Substitutions in a nanobody designed against cytochrome c

The target is a cytochrome c from Pseudomonadota: MSKLKLEVTALFVLATFTLSHLSPPAALAHKGAMGIVKERMDKFEASEKATKRIKQALSRGDTAVVIAEAEFLVSWARKMEGFFPENSNQPPSEAKDDIWLQWDKFVGAIQSFDNATQALIDDARSEDPRAIGQAFKEMTKSCKSCHRQFRED

The starting binder is a 121-residue nanobody: QVQLVESGGGLVQAGGSLRLSCAASGFTISKVPVWWYRQAPGKEREWVAAITSYAGATWYADSVKGRFTISRDNAKNTVYLQMNSLKPEDTAVYYCNVLLKTQSGTHRHYWGQGTQVTVSA

This is the structural model for those sequences.
């Protein structure tokens, strides 16, 4: 093998190496995003069920169940942002794209839900039935308000 | 100007540990959500961990749960990914990502350049 062949090989390797540094596809994260889409949809479904269990517990005066279910809802509210990474709005997601465009408003809606749910916990611990019922109504109002802004019809 | 710089990658044997850093400039990292992603050769980029702007709660992909920890040092304007019990399948370029409000009033994702992690058997 000649000296010229070795020089051409070295140049070819250098060019190949340069090309291999080019980067990342925008694409997919689709499968990771589908995983996270399912996870947040499951969390929202669990939240709906927790809300129904709170309503049932209110009718029988079971403040321990109200507190336990509301603590789950607060925990979810405080993690929710992290379940909306880039490229995570593929079907069957029902989220509006506006979430990522108006992130400060989305976080504000989460904070309103957290605050209303914490008030429900505090009122349940004081065992004031009328205050508990009103706090539950405010919590569900915050859910509906967020859905109106950020969930597809 | 907005900048994210990942560092702390390298070559490590299986079972080892690394701590990645995502140093931010031009904005306050504690005010925004931060995600770690990774991309292995020939594979699609996947999210790994998140820390929320609201409440600082953390969440992890199942593949790293219990082994990786995301944390934040507000004084250094830096987010960390502590990676323990590393496996060869953790080999990837690791990226941090944030979502920031632009001057137009909408939000946009910003990425760092990435740091390579290589885990040998």
């Amino acid at each position: 093998m000649s000296k010229l062949k070795l020089e051409v090989t070295a140049l070819f390797v250098l060019a190949t190496f340069t090309l291999s540094h080019l980067s990342p596809p925008a694409a997919l994260a689709h499968k990771g995003a589908m995983g996270i889409v399912k996870e947040r949809m499951d969390k929202f479904e669990a939240s709906e069920k927790a809300t129904k269990r709170i309503k049932q517990a209110l009718s029988r005066g079971d403040t321990a169940v109200v507190i336990a279910e509301a603590e789950f809802l607060v925990s979810w509210a405080r993690k929710m942002e992290g379940f909306f990474p880039e490229n995570s709005n593929q079907p069957p997601s029902e989220a509006k794209d506006d979430i990522w465009l108006q992130w400060d408003k989305f976080v504000g809606a989460i904070q309103s839900f957290d605050n209303a749910t914490q008030a429900l916990i505090d009122d349940a611990r004081s065992e004031d039935p009328r205050a508990i019922g009103q706090a539950f109504k405010e919590m569900t109002k915050s859910c509906k308000s967020c859905h109106r802004q950020f969930r597809e019809d | 100007q907005v900048q994210l710089v990942e560092s702390g990658g390298g070559l490590v044997q299986a079972g080892g540990s690394l701590r990645l850093s995502c140093a931010a400039s031009g904005f306050t990292i504690s005010k925004v959500p931060v995600w770690w992603y990774r991309q292995a050769p020939g594979k699609e980029r996947e999210w790994v961990a998140a820390i929320t702007s609201y409440a600082g709660a953390t969440w992890y992909a199942d593949s790293v749960k219990g082994r990786f920890t995301i944390s934040r040092d507000n004084a250094k304007n830096t987010v960390y990914l502590q990676m323990n019990s590393l496996k060869p399948e953790d080999t990837a370029v690791y990226y941090c990502n944030v979502l920031l409000k632009t001057q137009s009033g909408t939000h946009r994702h910003y990425w760092g350049q990435g740091t390579q992690v290589t885990v040998s058997a």

The site spans helical target residues I36, E39, K43, A77–K79, E81–F83, W100, L101, W103, D104, I110, Q111 and D114, plus the loop F84–E86. The binder's CDR2 lies along R78–E81, while CDR3 faces W100–D104 and E86. Numbering runs sequentially along each chain, without an antibody scheme.

All structures here are modelled, so every effect on binding is a prediction, not a measurement. Each round compares one binder substitution with the parent sequence, the best design so far.

Round 1. With S53N in CDR2, the modelled interface deteriorates. Serine hydrogen-bonds to target E81 through both backbone and side chain, whereas asparagine keeps only the backbone bond. Binder T52 also loses its packing against target K79. The short hydroxyl probably reaches the carboxylate at a better angle than the longer amide can.

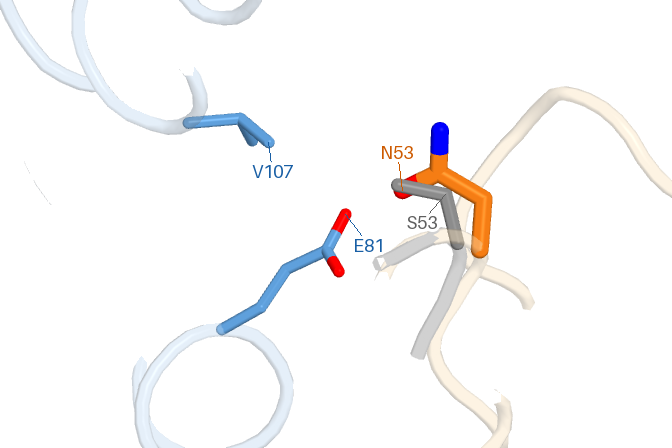
S53N beside target E81 and V107, with the old side chain gray, the new one orange and target residues blue. Here and below, any dashes link polar atoms that lie close in one sampled model; a bond that most other predictions lack is treated as absent in the text.

Round 2. A50Q, also in CDR2, is expected to hurt severely. Alanine only grazes target G82, and with glutamine the binder cannot be placed reliably. There are no new contacts to inspect, but a polar amide may be costly to bury here.

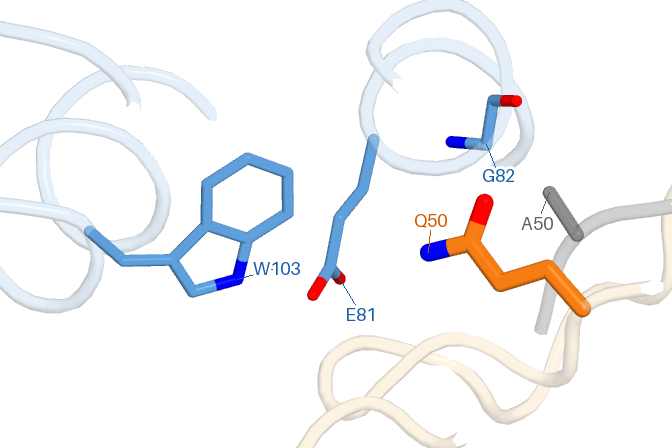
A50Q with target E81, G82 and W103.

Round 3. Y54S makes the modelled interface deteriorate sharply. This CDR2 tyrosine lies against target R78, I110, Q111 and D114, hydrogen-bonding to D114 and, through its backbone, to E81. The serine variant has no dependable binding arrangement. It retains a hydroxyl but presumably lacks the ring's surface and reach.

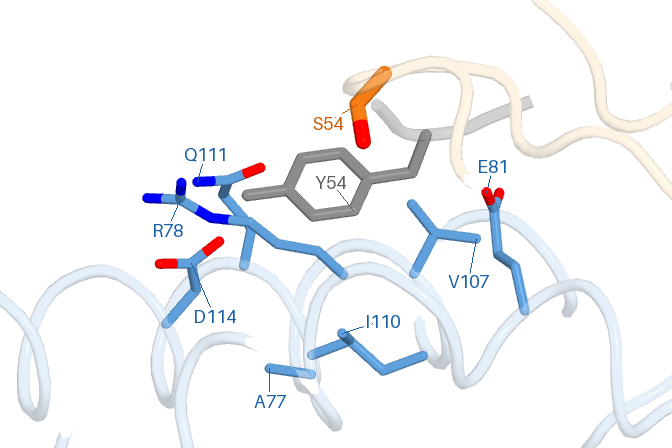
Y54S among target A77, R78, E81, V107, I110, Q111 and D114.

Round 4. G105W in CDR3 leaves the modelled interface about as good as before. Glycine and tryptophan alike merely brush target L101, so the added bulk finds little to hold. Elsewhere, binder W47 gains contacts with target G32, A33 and E86, while binder H107 stops packing against L101. The parent sequence stays.

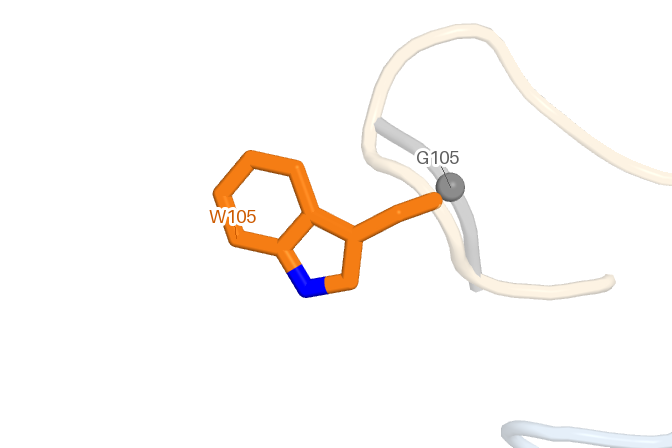
G105W, with no target residue near enough to be drawn.

Round 5. T52L in CDR2 is expected to hurt badly. Threonine nestles against target K79 and E81, while leucine leaves the model without a credible complex. A larger, wholly nonpolar side chain may fit poorly between these charged neighbours.

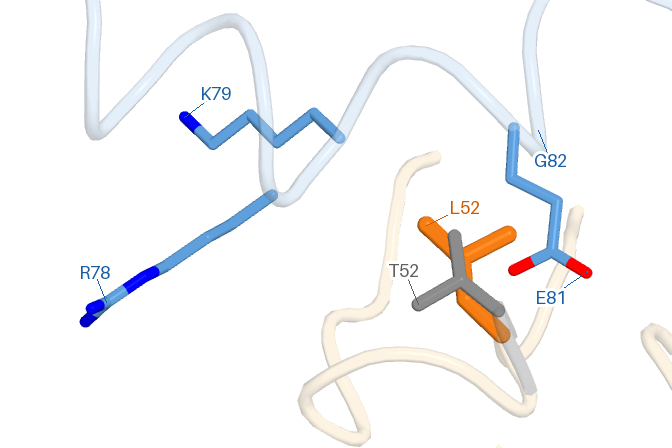
T52L near target R78, K79, E81 and G82.

Round 6. With L99Y in CDR3, the modelled interface improves. Tyrosine preserves leucine's packing against target W100 and W103 and adds a hydrogen bond to the W100 backbone. A ring tipped with a hydroxyl plausibly suits this mix of aromatic surface and exposed main chain. Binder W47 also gains packing on target G32, A33 and S88, although binder H107 lets go of L101. This variant becomes the parent sequence.

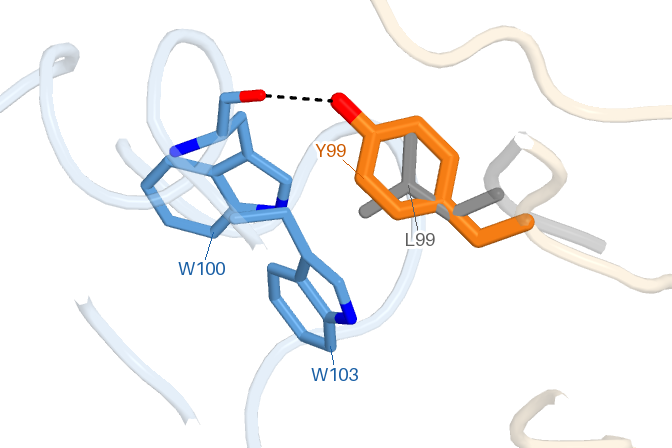
L99Y beside target W100 and W103.

Round 7. A50L is expected to help. Where alanine scarcely reached target G82, leucine rests against both G82 and F83. Binder W59 gains packing on target K43 and K79, while binder W47 loses G32, A33 and P85. Given the glutamine result, the space beside this glycine seems to call for specifically nonpolar bulk. L50 joins Y99 in the parent sequence.

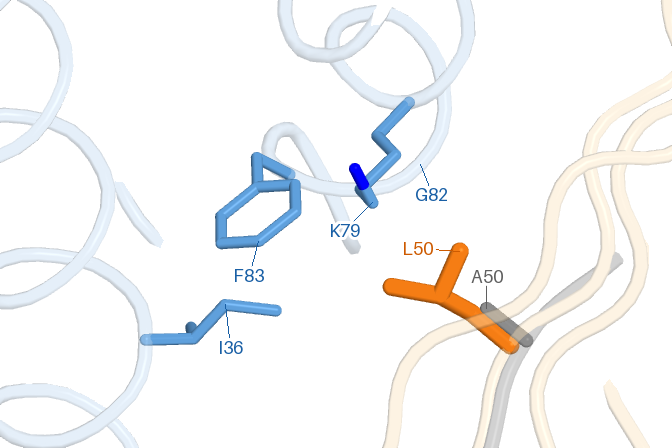
A50L with target I36, K79, G82 and F83.

Round 8. H109F in CDR3 improves the modelled interface. Histidine packs only against target E86, whereas phenylalanine also covers P85 and W100. Proline and tryptophan are natural partners for a nonpolar aromatic ring, which probably explains the gain. F109 is carried forward with L50 and Y99.

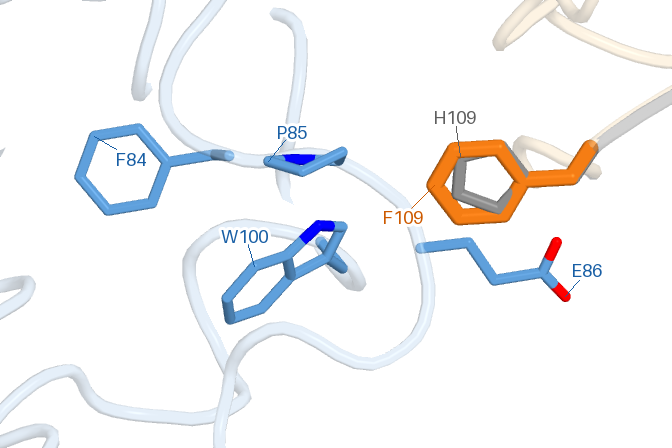
H109F beside target F84, P85, E86 and W100.

Round 9. The modelled interface deteriorates with W59M in CDR2. In the current parent sequence, tryptophan hydrogen-bonds to target E39 and lies against K43, K79 and F83. Methionine keeps only K79 and F83, and the binder also loses packing from L50 to target F83 and from A57 to target R78. An unfavorable approach between binder D62 and target E39 disappears, but apparently this cannot make up for losing the broad indole and its hydrogen-bond donor.

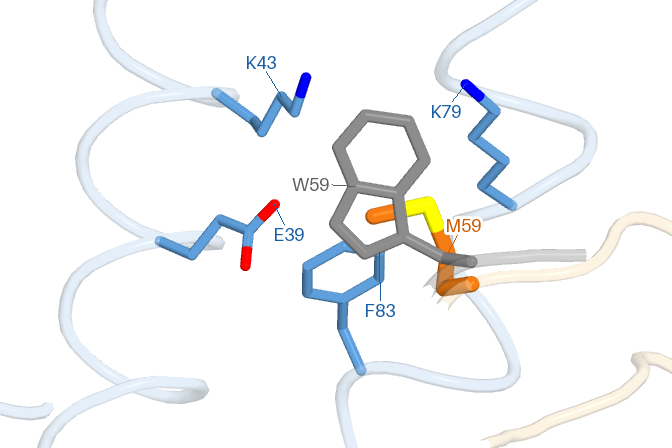
W59M with target E39, K43, K79 and F83.

Round 10. F109L is expected to hurt greatly. Phenylalanine spans target P85, E86 and W100, but with leucine the binder's position becomes uncertain. Both residues are hydrophobic, which suggests that the flat ring matters too.

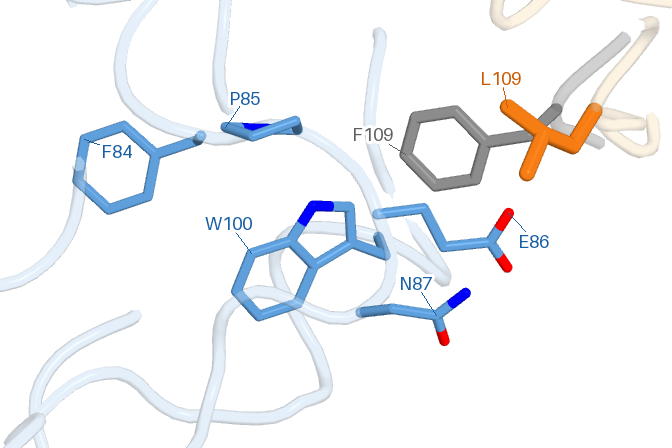
F109L near target F84, P85, E86, N87 and W100.

Round 11. H107K in CDR3 is expected to hurt. Histidine packs against target W103 and hydrogen-bonds to D104. Lysine keeps the packing and forms a salt bridge with D104, so the contacts alone do not explain the decline. Binder K101 already pairs with that aspartate, and another flexible cation may be worth less than a ring.

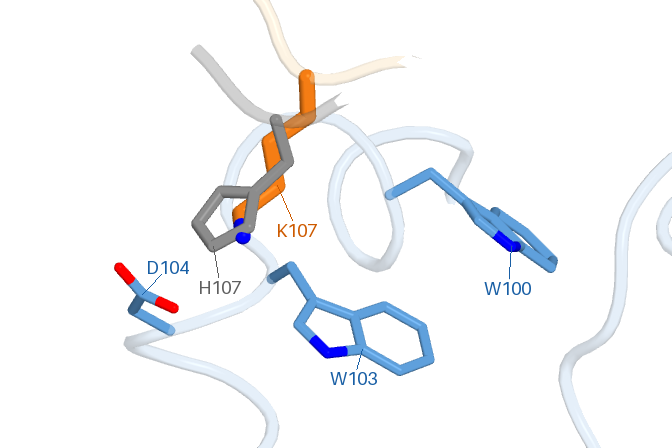
H107K beside target W100, W103 and D104.

Round 12. H107Y makes no appreciable difference to the modelled interface. Tyrosine keeps histidine's W103 packing and D104 hydrogen bond, adds packing on target L101 and D104, and bonds to the D104 backbone. Binder P33 also picks up target W103. The extra contacts bring no predicted advantage, though a polar ring seems acceptable here. The parent sequence retains H107.

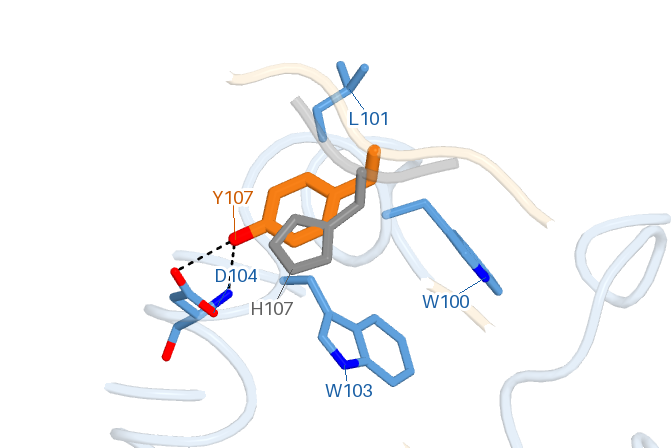
H107Y with target W100, L101, W103 and D104.

Round 13. Under S53G, the modelled interface deteriorates greatly. Both of serine's hydrogen bonds to target E81 vanish, and glycine makes no lasting contact. Binder P33 gains target G82, but binder T52 loses its bond to the R78 backbone and its E81 packing, and binder Y54 leaves I110. Together with the asparagine result, this suggests that serine's grip on E81 helps position CDR2.

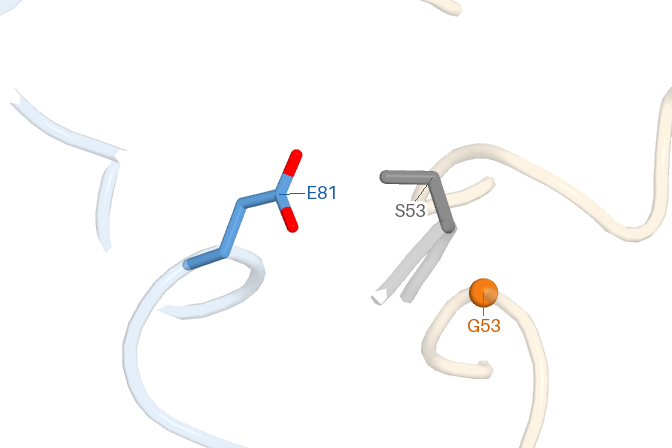
S53G beside target E81.

Round 14. F109V is expected to hurt substantially. Valine gives up phenylalanine's packing on target P85 and W100 and hardly reaches E86. Binder Y99 gains contact with E86, but binder L50, Y54 and W111 lose contacts with target F83, I110 and E86, respectively. As with leucine, an aliphatic side chain appears unable to replace the ring.

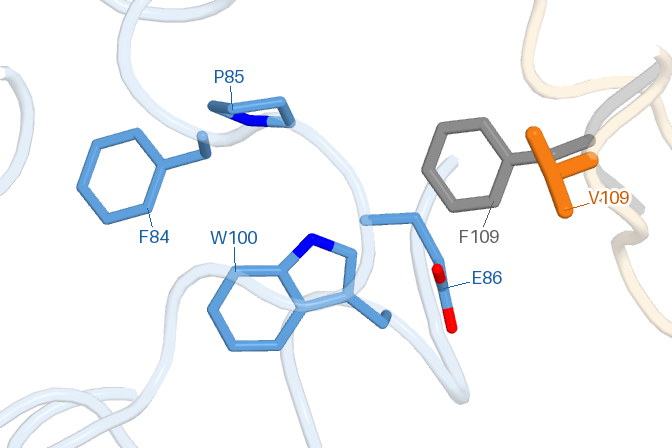
F109V with target F84, P85, E86 and W100.

Round 15. L50I leaves the modelled interface essentially level. Isoleucine keeps leucine's packing on target G82 but not F83, and binder D62 no longer sits close to the like-charged target E39. These changes may cancel, or covering G82 with nonpolar bulk may be what matters most. L50 remains in the parent sequence.

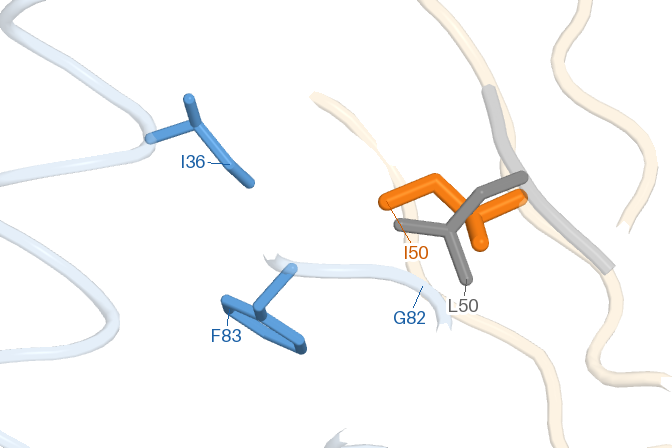
L50I near target I36, G82 and F83.

Round 16. Y54T causes a steep deterioration in the modelled interface. Tyrosine packs against target I110 and Q111 and hydrogen-bonds to D114, whereas threonine only skims R78. Binder A55 loses R78, and binder W59 trades its E39 hydrogen bond for packing. New packing between binder W111 and target E86 does not compensate. Like serine, threonine is probably too short to serve this patch.

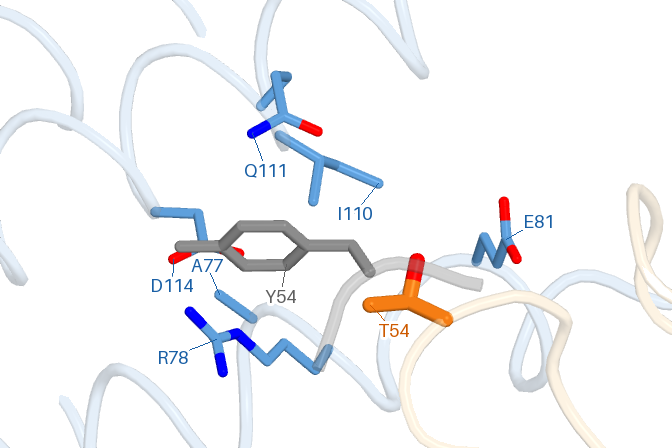
Y54T among target A77, R78, E81, I110, Q111 and D114.

The best design carries A50L, L99Y and H109F. Its interface is modelled with confidence, and it is predicted to bind far better than the starting nanobody.

Its sequence is: QVQLVESGGGLVQAGGSLRLSCAASGFTISKVPVWWYRQAPGKEREWVALITSYAGATWYADSVKGRFTISRDNAKNTVYLQMNSLKPEDTAVYYCNVYLKTQSGTHRFYWGQGTQVTVSA

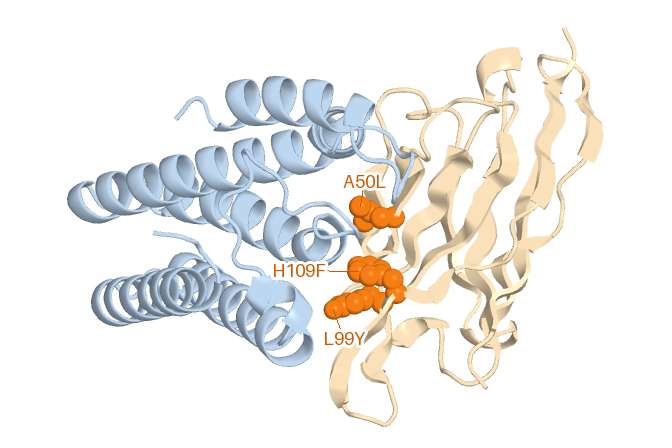
The final complex, with the target pale blue, the binder pale orange and side chains that differ from the start shown as orange spheres.

Against this target, the predictions favor aromatic side chains at several binder positions: tyrosine at 54 to reach target I110, Q111 and D114, tryptophan at 59 to span E39, K43, K79 and F83, tyrosine at 99 against W100 and W103, and phenylalanine at 109 over P85, E86 and W100. Binder position 50 does best with leucine or isoleucine over target G82. Around target E81, the models prefer the binder's small hydroxyl residues, T52 and S53. Histidine and tyrosine serve about equally at binder position 107, and bulk at 105 adds nothing evident.

The predictions argue against glutamine at 50, leucine at 52, asparagine or glycine at 53, and lysine at 107. They also disfavor trading the rings at 54, 59 and 109 for smaller, nonaromatic side chains.